Editing a minibinder against a YbjN domain-containing protein

The target is a YbjN domain-containing protein from a Chloroflexota bacterium.

Target sequence: MSKLDPFLEHLRFLGYEVQPDEQYVRAYHPTRWNLLVREFRGGVLFTTFLGGSAYAKQHPEAYLALINALNRGATVARFYADKDNDLVMEAYWPGPYDRESFAQFMDLWDEDTREHLVQQRDAPRFFE

Starting binder: SEETEREFREVRRELRRAVREYGEELLDRARETDDERDAERLRDAFILLLTALANFNYWADKPGDKEPLIRIGRAAIEYYREALGQ

The predicted pose of the binder on its target:
């Protein structure tokens, strides 16, 4: 947990409540996506899951087109469907903590995963 | 407690219904309005619903105190209703 400590402290300053778990740390916020935070390949991996709907299962080509549009627009995040058709939103921070850079990273993460998502006309159909 | 678990399931059901029944309306109205503050409220309402639902789905089979999630879920429900004028 020591490598994660400055990232977690920054998340607390942003209003996240942080709770350790066996494999990762859970970061919870009332108005932002929750985050799963873990050490990964010497850096830090941030992950959010959104549940895929029945519509997503019934229209896989449209779902993949939505995911492709999100990836095309993203700066720091990546998006993919897992084996259960849930959307995985994920970003990797490869280096040591830096306060200014991490603040900018979090702003870009929010833009990629929130602002860009609501710009997709049929987004509500694919998630539950 | 048994009451807390019952309430958690009720709020989760209501969140899921809200996304299904009102998610498109929230975003459609956000696109149609000329008032940027109103548009922002409508987009925020959708994101709050989906964020809360994602948290409920993740924690549904986990141990721990669900009271904080219930409060946030209810707040998300109140927010979308206010945004739609319900």
């Amino acid at each position: 947990m020591s490598k994660l400590d400055p990232f977690l402290e920054h998340l607390r300053f942003l209003g996240y409540e942080v709770q350790p778990d066996e494999q990762y740390v859970r970061a919870y916020h009332p108005t932002r996506w929750n985050l799963l935070v873990r050490e990964f390949r010497g850096g830090v991996l941030f992950t959010t899951f959104l549940g895929g709907s029945a519509y997503a299962k019934q229209h896989p080509e449209a779902y993949l087109a939505l995911i492709n549009a999100l990836n095309r627009g993203a700066t720091v995040a990546r998006f993919y469907a897992d084996k259960d058709n849930d959307l995985v939103m994920e970003a990797y921070w490869p280096g040591p903590y830096d306060r200014e850079s991490f603040a900018q990273f979090m702003d870009l993460w929010d833009e990629d995963t929130r602002e860009h998502l609501v710009q997709q006309r049929d987004a509500p159909r694919f998630f539950e | 407690s048994e009451e807390t678990e019952r309430e958690f399931r009720e709020v989760r059901r209501e969140l899921r219904r809200a996304v299904r029944e009102y998610g498109e309306e929230l975003l459609d109205r956000a696109r149609e309005t000329d008032d940027e503050r109103d548009a922002e409220r409508l987009r925020d309402a959708f994101i709050l619903l989906l964020t809360a639902l994602a948290n409920f789905n993740y924690w549904a089979d986990k141990p721990g105190d669900k009271e904080p999630l219930i409060r946030i879920g209810r707040a998300a429900i109140e927010y979308y209703r206010e945004a739609l004028g319900q």

All structures and effects on binding described here are a model's estimates, presumably reasonable ones, and none was measured.

The first candidate combined L53N, Y58V and L69Y, and predicted affinity fell. Binder Tyr58 had lain against the target's Arg26 and Leu36 and hydrogen-bonded to its Tyr24, whereas valine touched Phe49 instead. Binder Asn53 stayed beside target Glu128, and the new Tyr69 hydrogen-bonded to target Arg26 and Tyr28. Losing the ring at 58 may have hurt, but the three edits could not be separated. The starting design remained the incumbent.

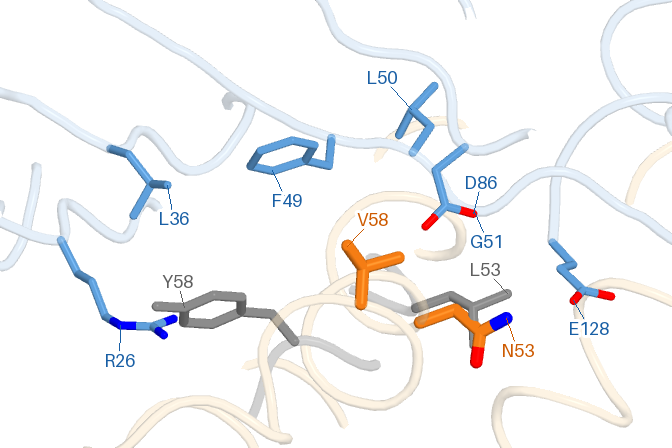
Y58V and L53N near target Arg26, Leu36, Phe49 and Glu128, with old side chains in gray, new ones in orange and target residues in blue. Only one of the repeated predictions is pictured each time, with dashes for its possible hydrogen bonds; the text goes by what most predictions agree on, which may be fewer bonds.

G23F was expected to reduce affinity sharply. Gly23, in the binder's first helix, had only grazed target Pro124, and with phenylalanine there the model could not place the binder reliably. The helix may pass too close to the target to accommodate a ring.

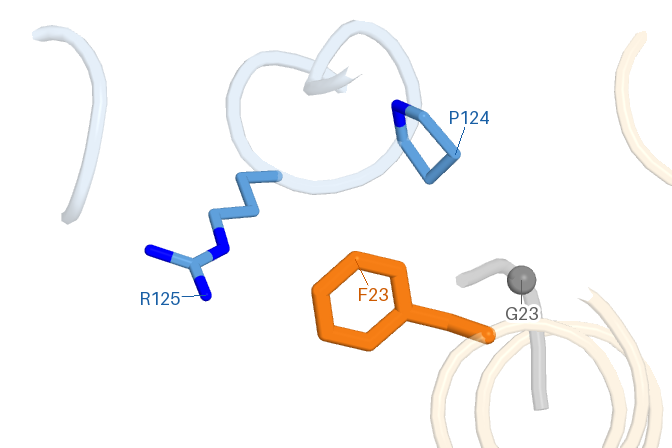
G23F beside target Pro124 and Arg125.

With E24W, the binder was less likely to bind, by the model. Its Glu24 had rested against target Pro124 and Arg125, forming a salt bridge with the arginine. Tryptophan merely brushed Arg121 and Pro124, and binder Leu50 lost touch with the target's Leu50 and Phe127. The bulky ring apparently fitted this loop-and-helix surface poorly.

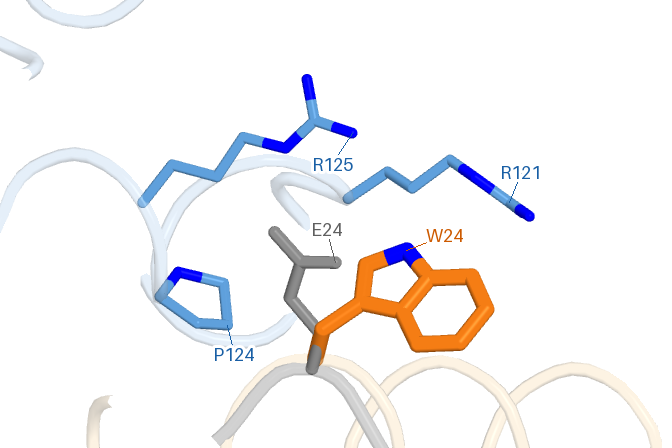
E24W with target Arg121, Pro124 and Arg125.

Predicted affinity rose with Y58F. Removing the hydroxyl from this residue in the binder's second helix cost the hydrogen bond to target Tyr24, but the ring still lay against Arg26 and Leu36. A partly buried hydroxyl must give up water, and its bond may not have repaid that cost. This candidate became the incumbent.

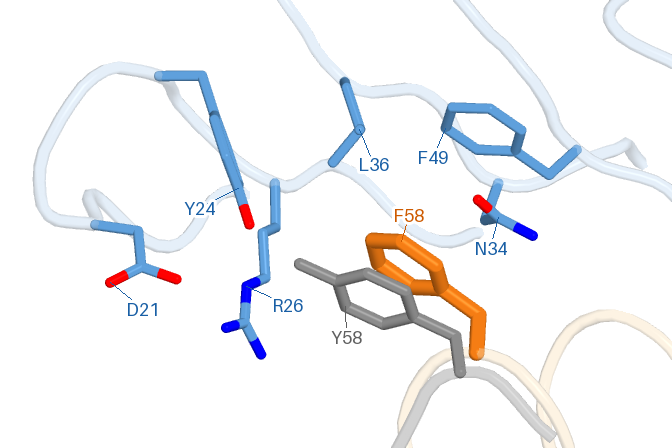
Y58F among target Tyr24, Arg26, Asn34 and Leu36.

The next candidate carried V19Y, E24R and I47T, a set computed to be unfavorable. Binder Tyr19 reached target Pro124 and Phe127 more fully than valine had and hydrogen-bonded to the Pro124 backbone. However, Arg24 replaced the salt bridge to target Arg125 with a like-charge pairing, and Thr47 kept target Arg114 but lost Val118. Repulsion was a plausible contributor, though it was not tested alone.

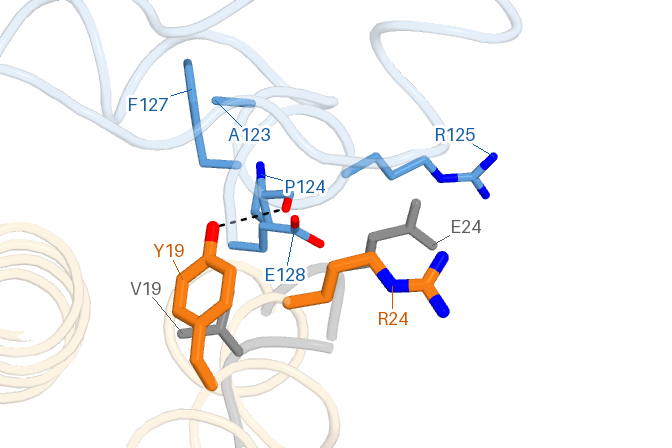
E24R and V19Y near target Pro124, Arg125 and Phe127.

R43V lowered predicted affinity steeply. Both arginine and valine touched target Val118 from the binder's second helix, so the local contact did not explain the drop. Farther away, binder Asn57 lost its hydrogen bond to the backbone of target Glu128, and Phe58 left target Arg26. Valine branches at its beta carbon and is a relatively poor helix former, so it may have disturbed how the helix sat.

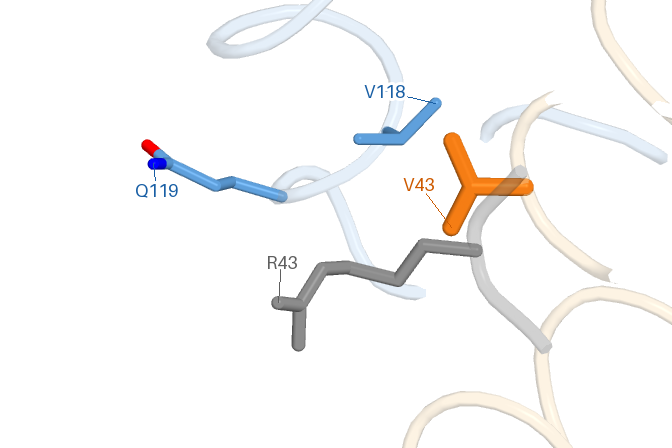
R43V beside target Val118 and Gln119.

Together, I47Q, L48F and A54V made the binder much less likely to bind, by the model. Gln47 kept target Val118 but lost Arg114, and Phe48 hardly reached target Thr31, which leucine had contacted. Val54 added the target's Leu50 to the Trp33 contact that alanine had made. Extra bulk there could have crowded the interface, but no single edit could be blamed.

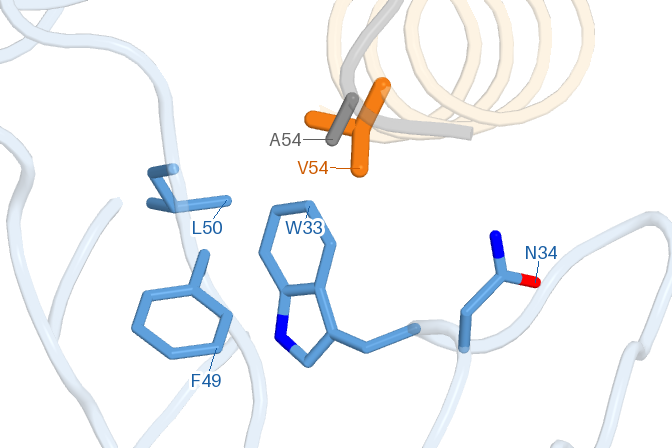
A54V among target Trp33, Asn34, Phe49 and Leu50.

A large fall in predicted affinity followed L27R, F58V and K62T. Binder Leu27 had covered target Val118 and Pro124. Arginine left that nonpolar patch for a salt bridge with Asp122, close to the like-charged Arg125, while binder Glu24 lost its own hold on Pro124 and Arg125. Val58 gave up target Leu36, though its backbone and Thr62 both hydrogen-bonded to target Arg26. The new polar bonds seemingly could not make up for the lost packing.

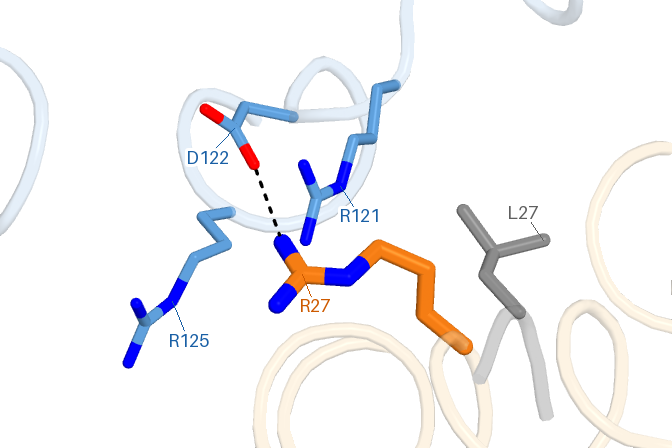
L27R near target Arg121, Asp122 and Arg125, with the old binder laid onto the new pose.

L53Y on its own was computed to be strongly unfavorable. Tyrosine lay against target Glu128 just as leucine had, and the contacts offered no explanation. The larger ring may have been hard to fit at this point on the second helix.

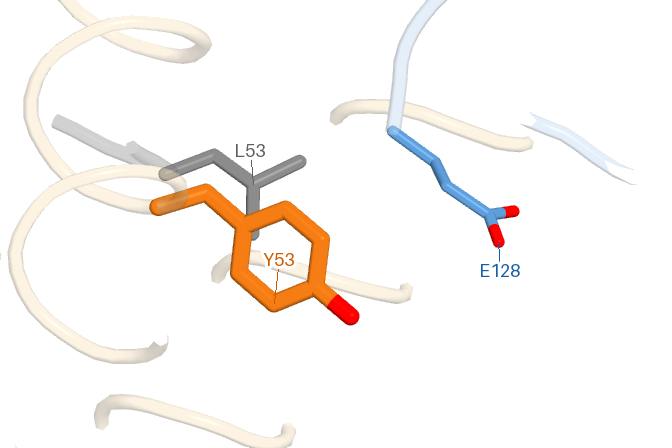
L53Y next to target Glu128.

Pairing E24I with R43W was expected to reduce affinity. Ile24 touched target Asp122, Pro124 and Arg125 without the former salt bridge, and Trp43 kept the contact with target Val118. A new salt bridge between binder Asp28 and target Arg121 did not rescue the candidate. Either a beta-branched residue at 24 or a bulky one at 43 could have been responsible.

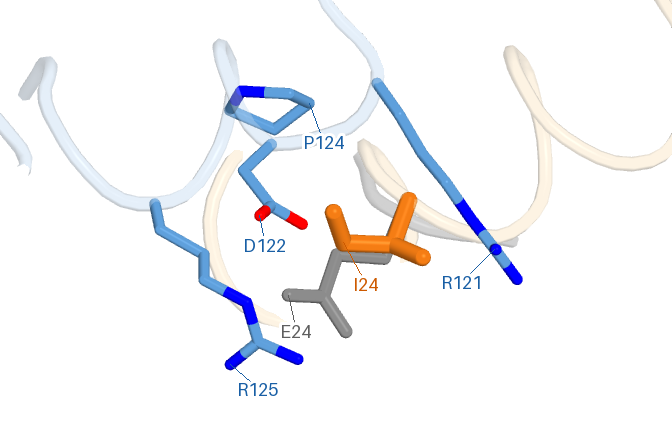
E24I with target Arg121, Asp122, Pro124 and Arg125.

T51I was expected to enhance affinity. Thr51, midway along the binder's second helix, had touched Arg32 and Trp33 in a target loop, and isoleucine extended that contact to Thr31. An entirely nonpolar side chain probably suited the tryptophan ring better than a hydroxyl did. The edit joined Y58F in the incumbent.

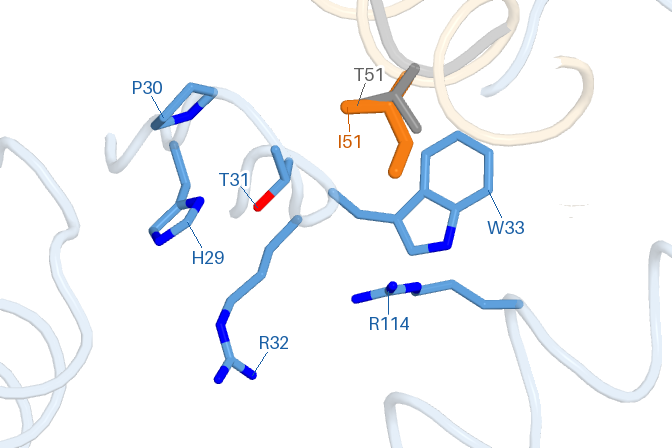
T51I against target Thr31, Arg32 and Trp33.

The combination F46L, L48V and F58L left predicted affinity about where it was. Leu46 kept target Val118 and Pro124 but not Ala123, Val48 lost target Thr31, and Leu58 traded target Arg26 and Leu36 for Asn34. Small gains elsewhere, such as binder Val19 settling against target Pro124, may have offset these losses. The incumbent stayed.

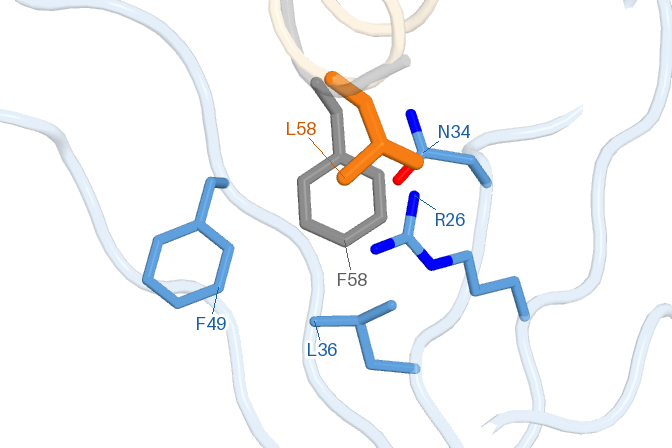
F58L near target Arg26, Asn34, Leu36 and Phe49.

Predicted affinity fell with V19A, L50K and I72V. Binder Leu50 had nestled among the target's Trp33, Leu50 and Phe127, but lysine turned away to hydrogen-bond with the backbone of Phe127 and Glu128. Ala19 lost valine's faint contacts, and Val72 still touched target Pro30. Vacating the hydrophobic cluster seemed the likeliest cost, although that edit was not isolated.

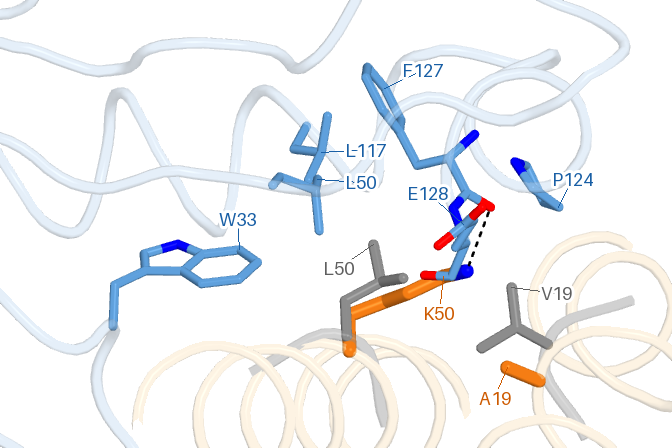
L50K and V19A near target Trp33, Leu50, Pro124, Phe127 and Glu128.

R13E, W59Q and I72A together made the binder more likely to bind, by the model. Position 13 had no lasting contact with the target before or after. Gln59 kept target Tyr28 while releasing Arg26, and Ala72, in the third helix, still met target Pro30. Meanwhile binder Asn55 gained hydrogen bonds to the backbone of target His29 and Arg32, and Ile51 reached target Arg114. Smaller side chains may have let the binder settle closer to the loop, but the credit belonged to the set. All three edits entered the incumbent.

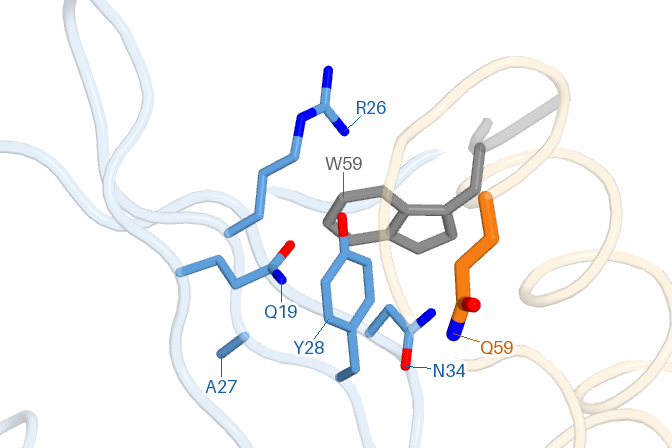
W59Q near target Gln19, Arg26, Tyr28 and Asn34.

I47A made no appreciable difference to predicted affinity. Isoleucine had touched target Trp33, Arg114 and Val118, and alanine kept only Arg114. Binder Asp44 formed a salt bridge with that arginine, perhaps compensating, though it also came near the like-charged Glu115. A large side chain at 47 appeared dispensable, but the incumbent retained isoleucine.

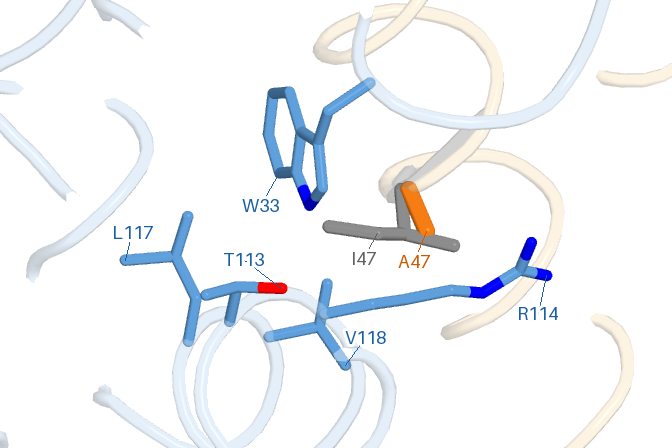
I47A with target Trp33, Arg114 and Val118.

I51V was computed to be roughly neutral and was not adopted. Valine lost target Arg114 but preserved the contacts with Thr31, Arg32 and Trp33. Since valine has nearly the shape of the original threonine, this suggested that nonpolar character mattered more than length at 51.

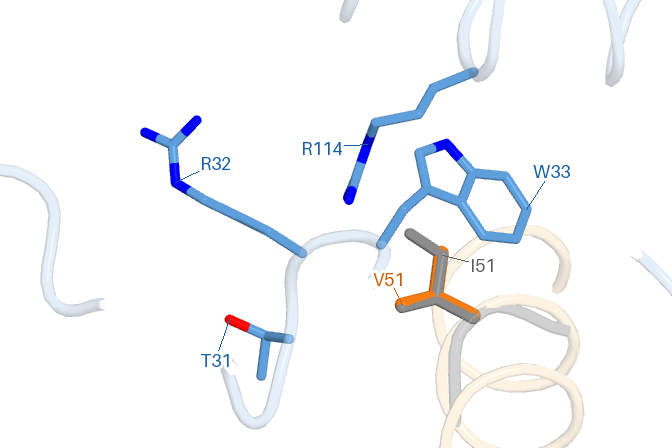
I51V beside target Thr31, Arg32, Trp33 and Arg114.

With R43Q, predicted affinity held steady, and the incumbent was kept. Glutamine lay against target Val118 as arginine had, so the positive charge seemed unnecessary. Set beside the valine and tryptophan candidates, this pointed to a preference for a slender, flexible side chain that sits well in a helix.

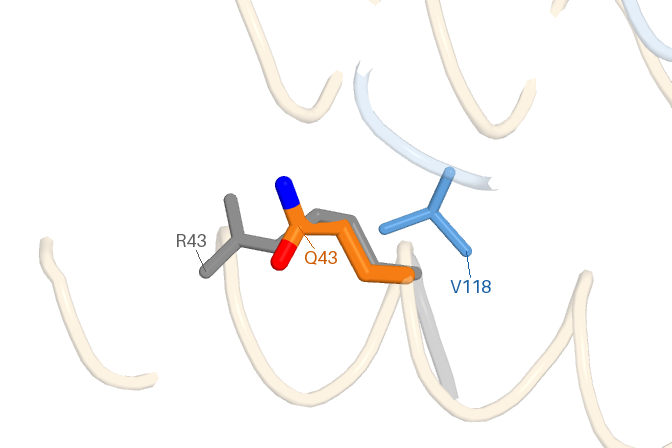
R43Q next to target Val118.

E24L with A52V was computed to be favorable. Leu24 gave up the salt bridge but stayed against target Pro124 and Arg125, and Val52 lightly touched target Pro30 and Thr31, where alanine had made no regular contact. Binder Asn55 gained a hydrogen bond to the backbone of target Pro30, Gln59 gained one to target Asn34, and Leu48 returned to target Thr31. Leucine suits a helix better than the isoleucine tried earlier, but the gain could have come from either edit. Both were kept.

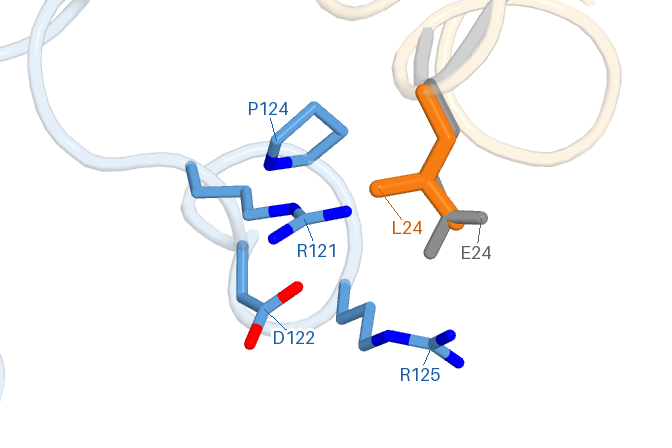
E24L with target Arg121, Asp122, Pro124 and Arg125.

That candidate was the best overall, carrying R13E, E24L, T51I, A52V, Y58F, W59Q and I72A. Its predicted affinity was far above that of the starting design, and its interface was modelled with confidence.

Final binder: SEETEREFREVREELRRAVREYGLELLDRARETDDERDAERLRDAFILLLIVLANFNFQADKPGDKEPLIRAGRAAIEYYREALGQ

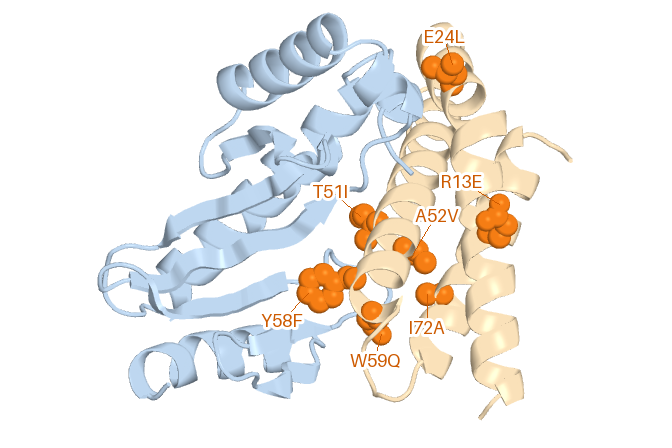
The whole final complex, with the target in pale blue, the binder in pale orange and side chains that differ from the start as orange spheres.

For this target, the predictions favor a mostly nonpolar face on the binder's second helix. They favor isoleucine or valine at 51 against the target's Thr31 to Trp33 loop, and phenylalanine over tyrosine at 58 against its Arg26 and Leu36. Leucine at 58 was tolerated in one combination, whereas both candidates with valine lost ground. Binder Phe46 and Leu50 cover the target's hydrophobic patch of Leu50, Leu117, Val118, Pro124 and Phe127, which the first helix also meets at Pro124 through Leu24 and Leu27. Position 47 can be as small as alanine, and 43 accepts arginine or glutamine.

The polar anchors in the modelled complex are binder Asn55, bonded to the target backbone between His29 and Asn34, and binder Asn57, bonded to the backbone of target Glu128, though neither was edited. Gln59 with Ala72, and Leu24 with Val52, were favored only as parts of sets.

The predictions argue against phenylalanine at 23, tryptophan at 24, valine at 43 and tyrosine at 53, each unfavorable on its own. With less certainty, they discourage arginine at 24 or 27 near target Arg125, lysine at 50 and added bulk at 54. Throughout, well-fitting nonpolar side chains tended to fare better in the model than polar bonds gained at the expense of packing.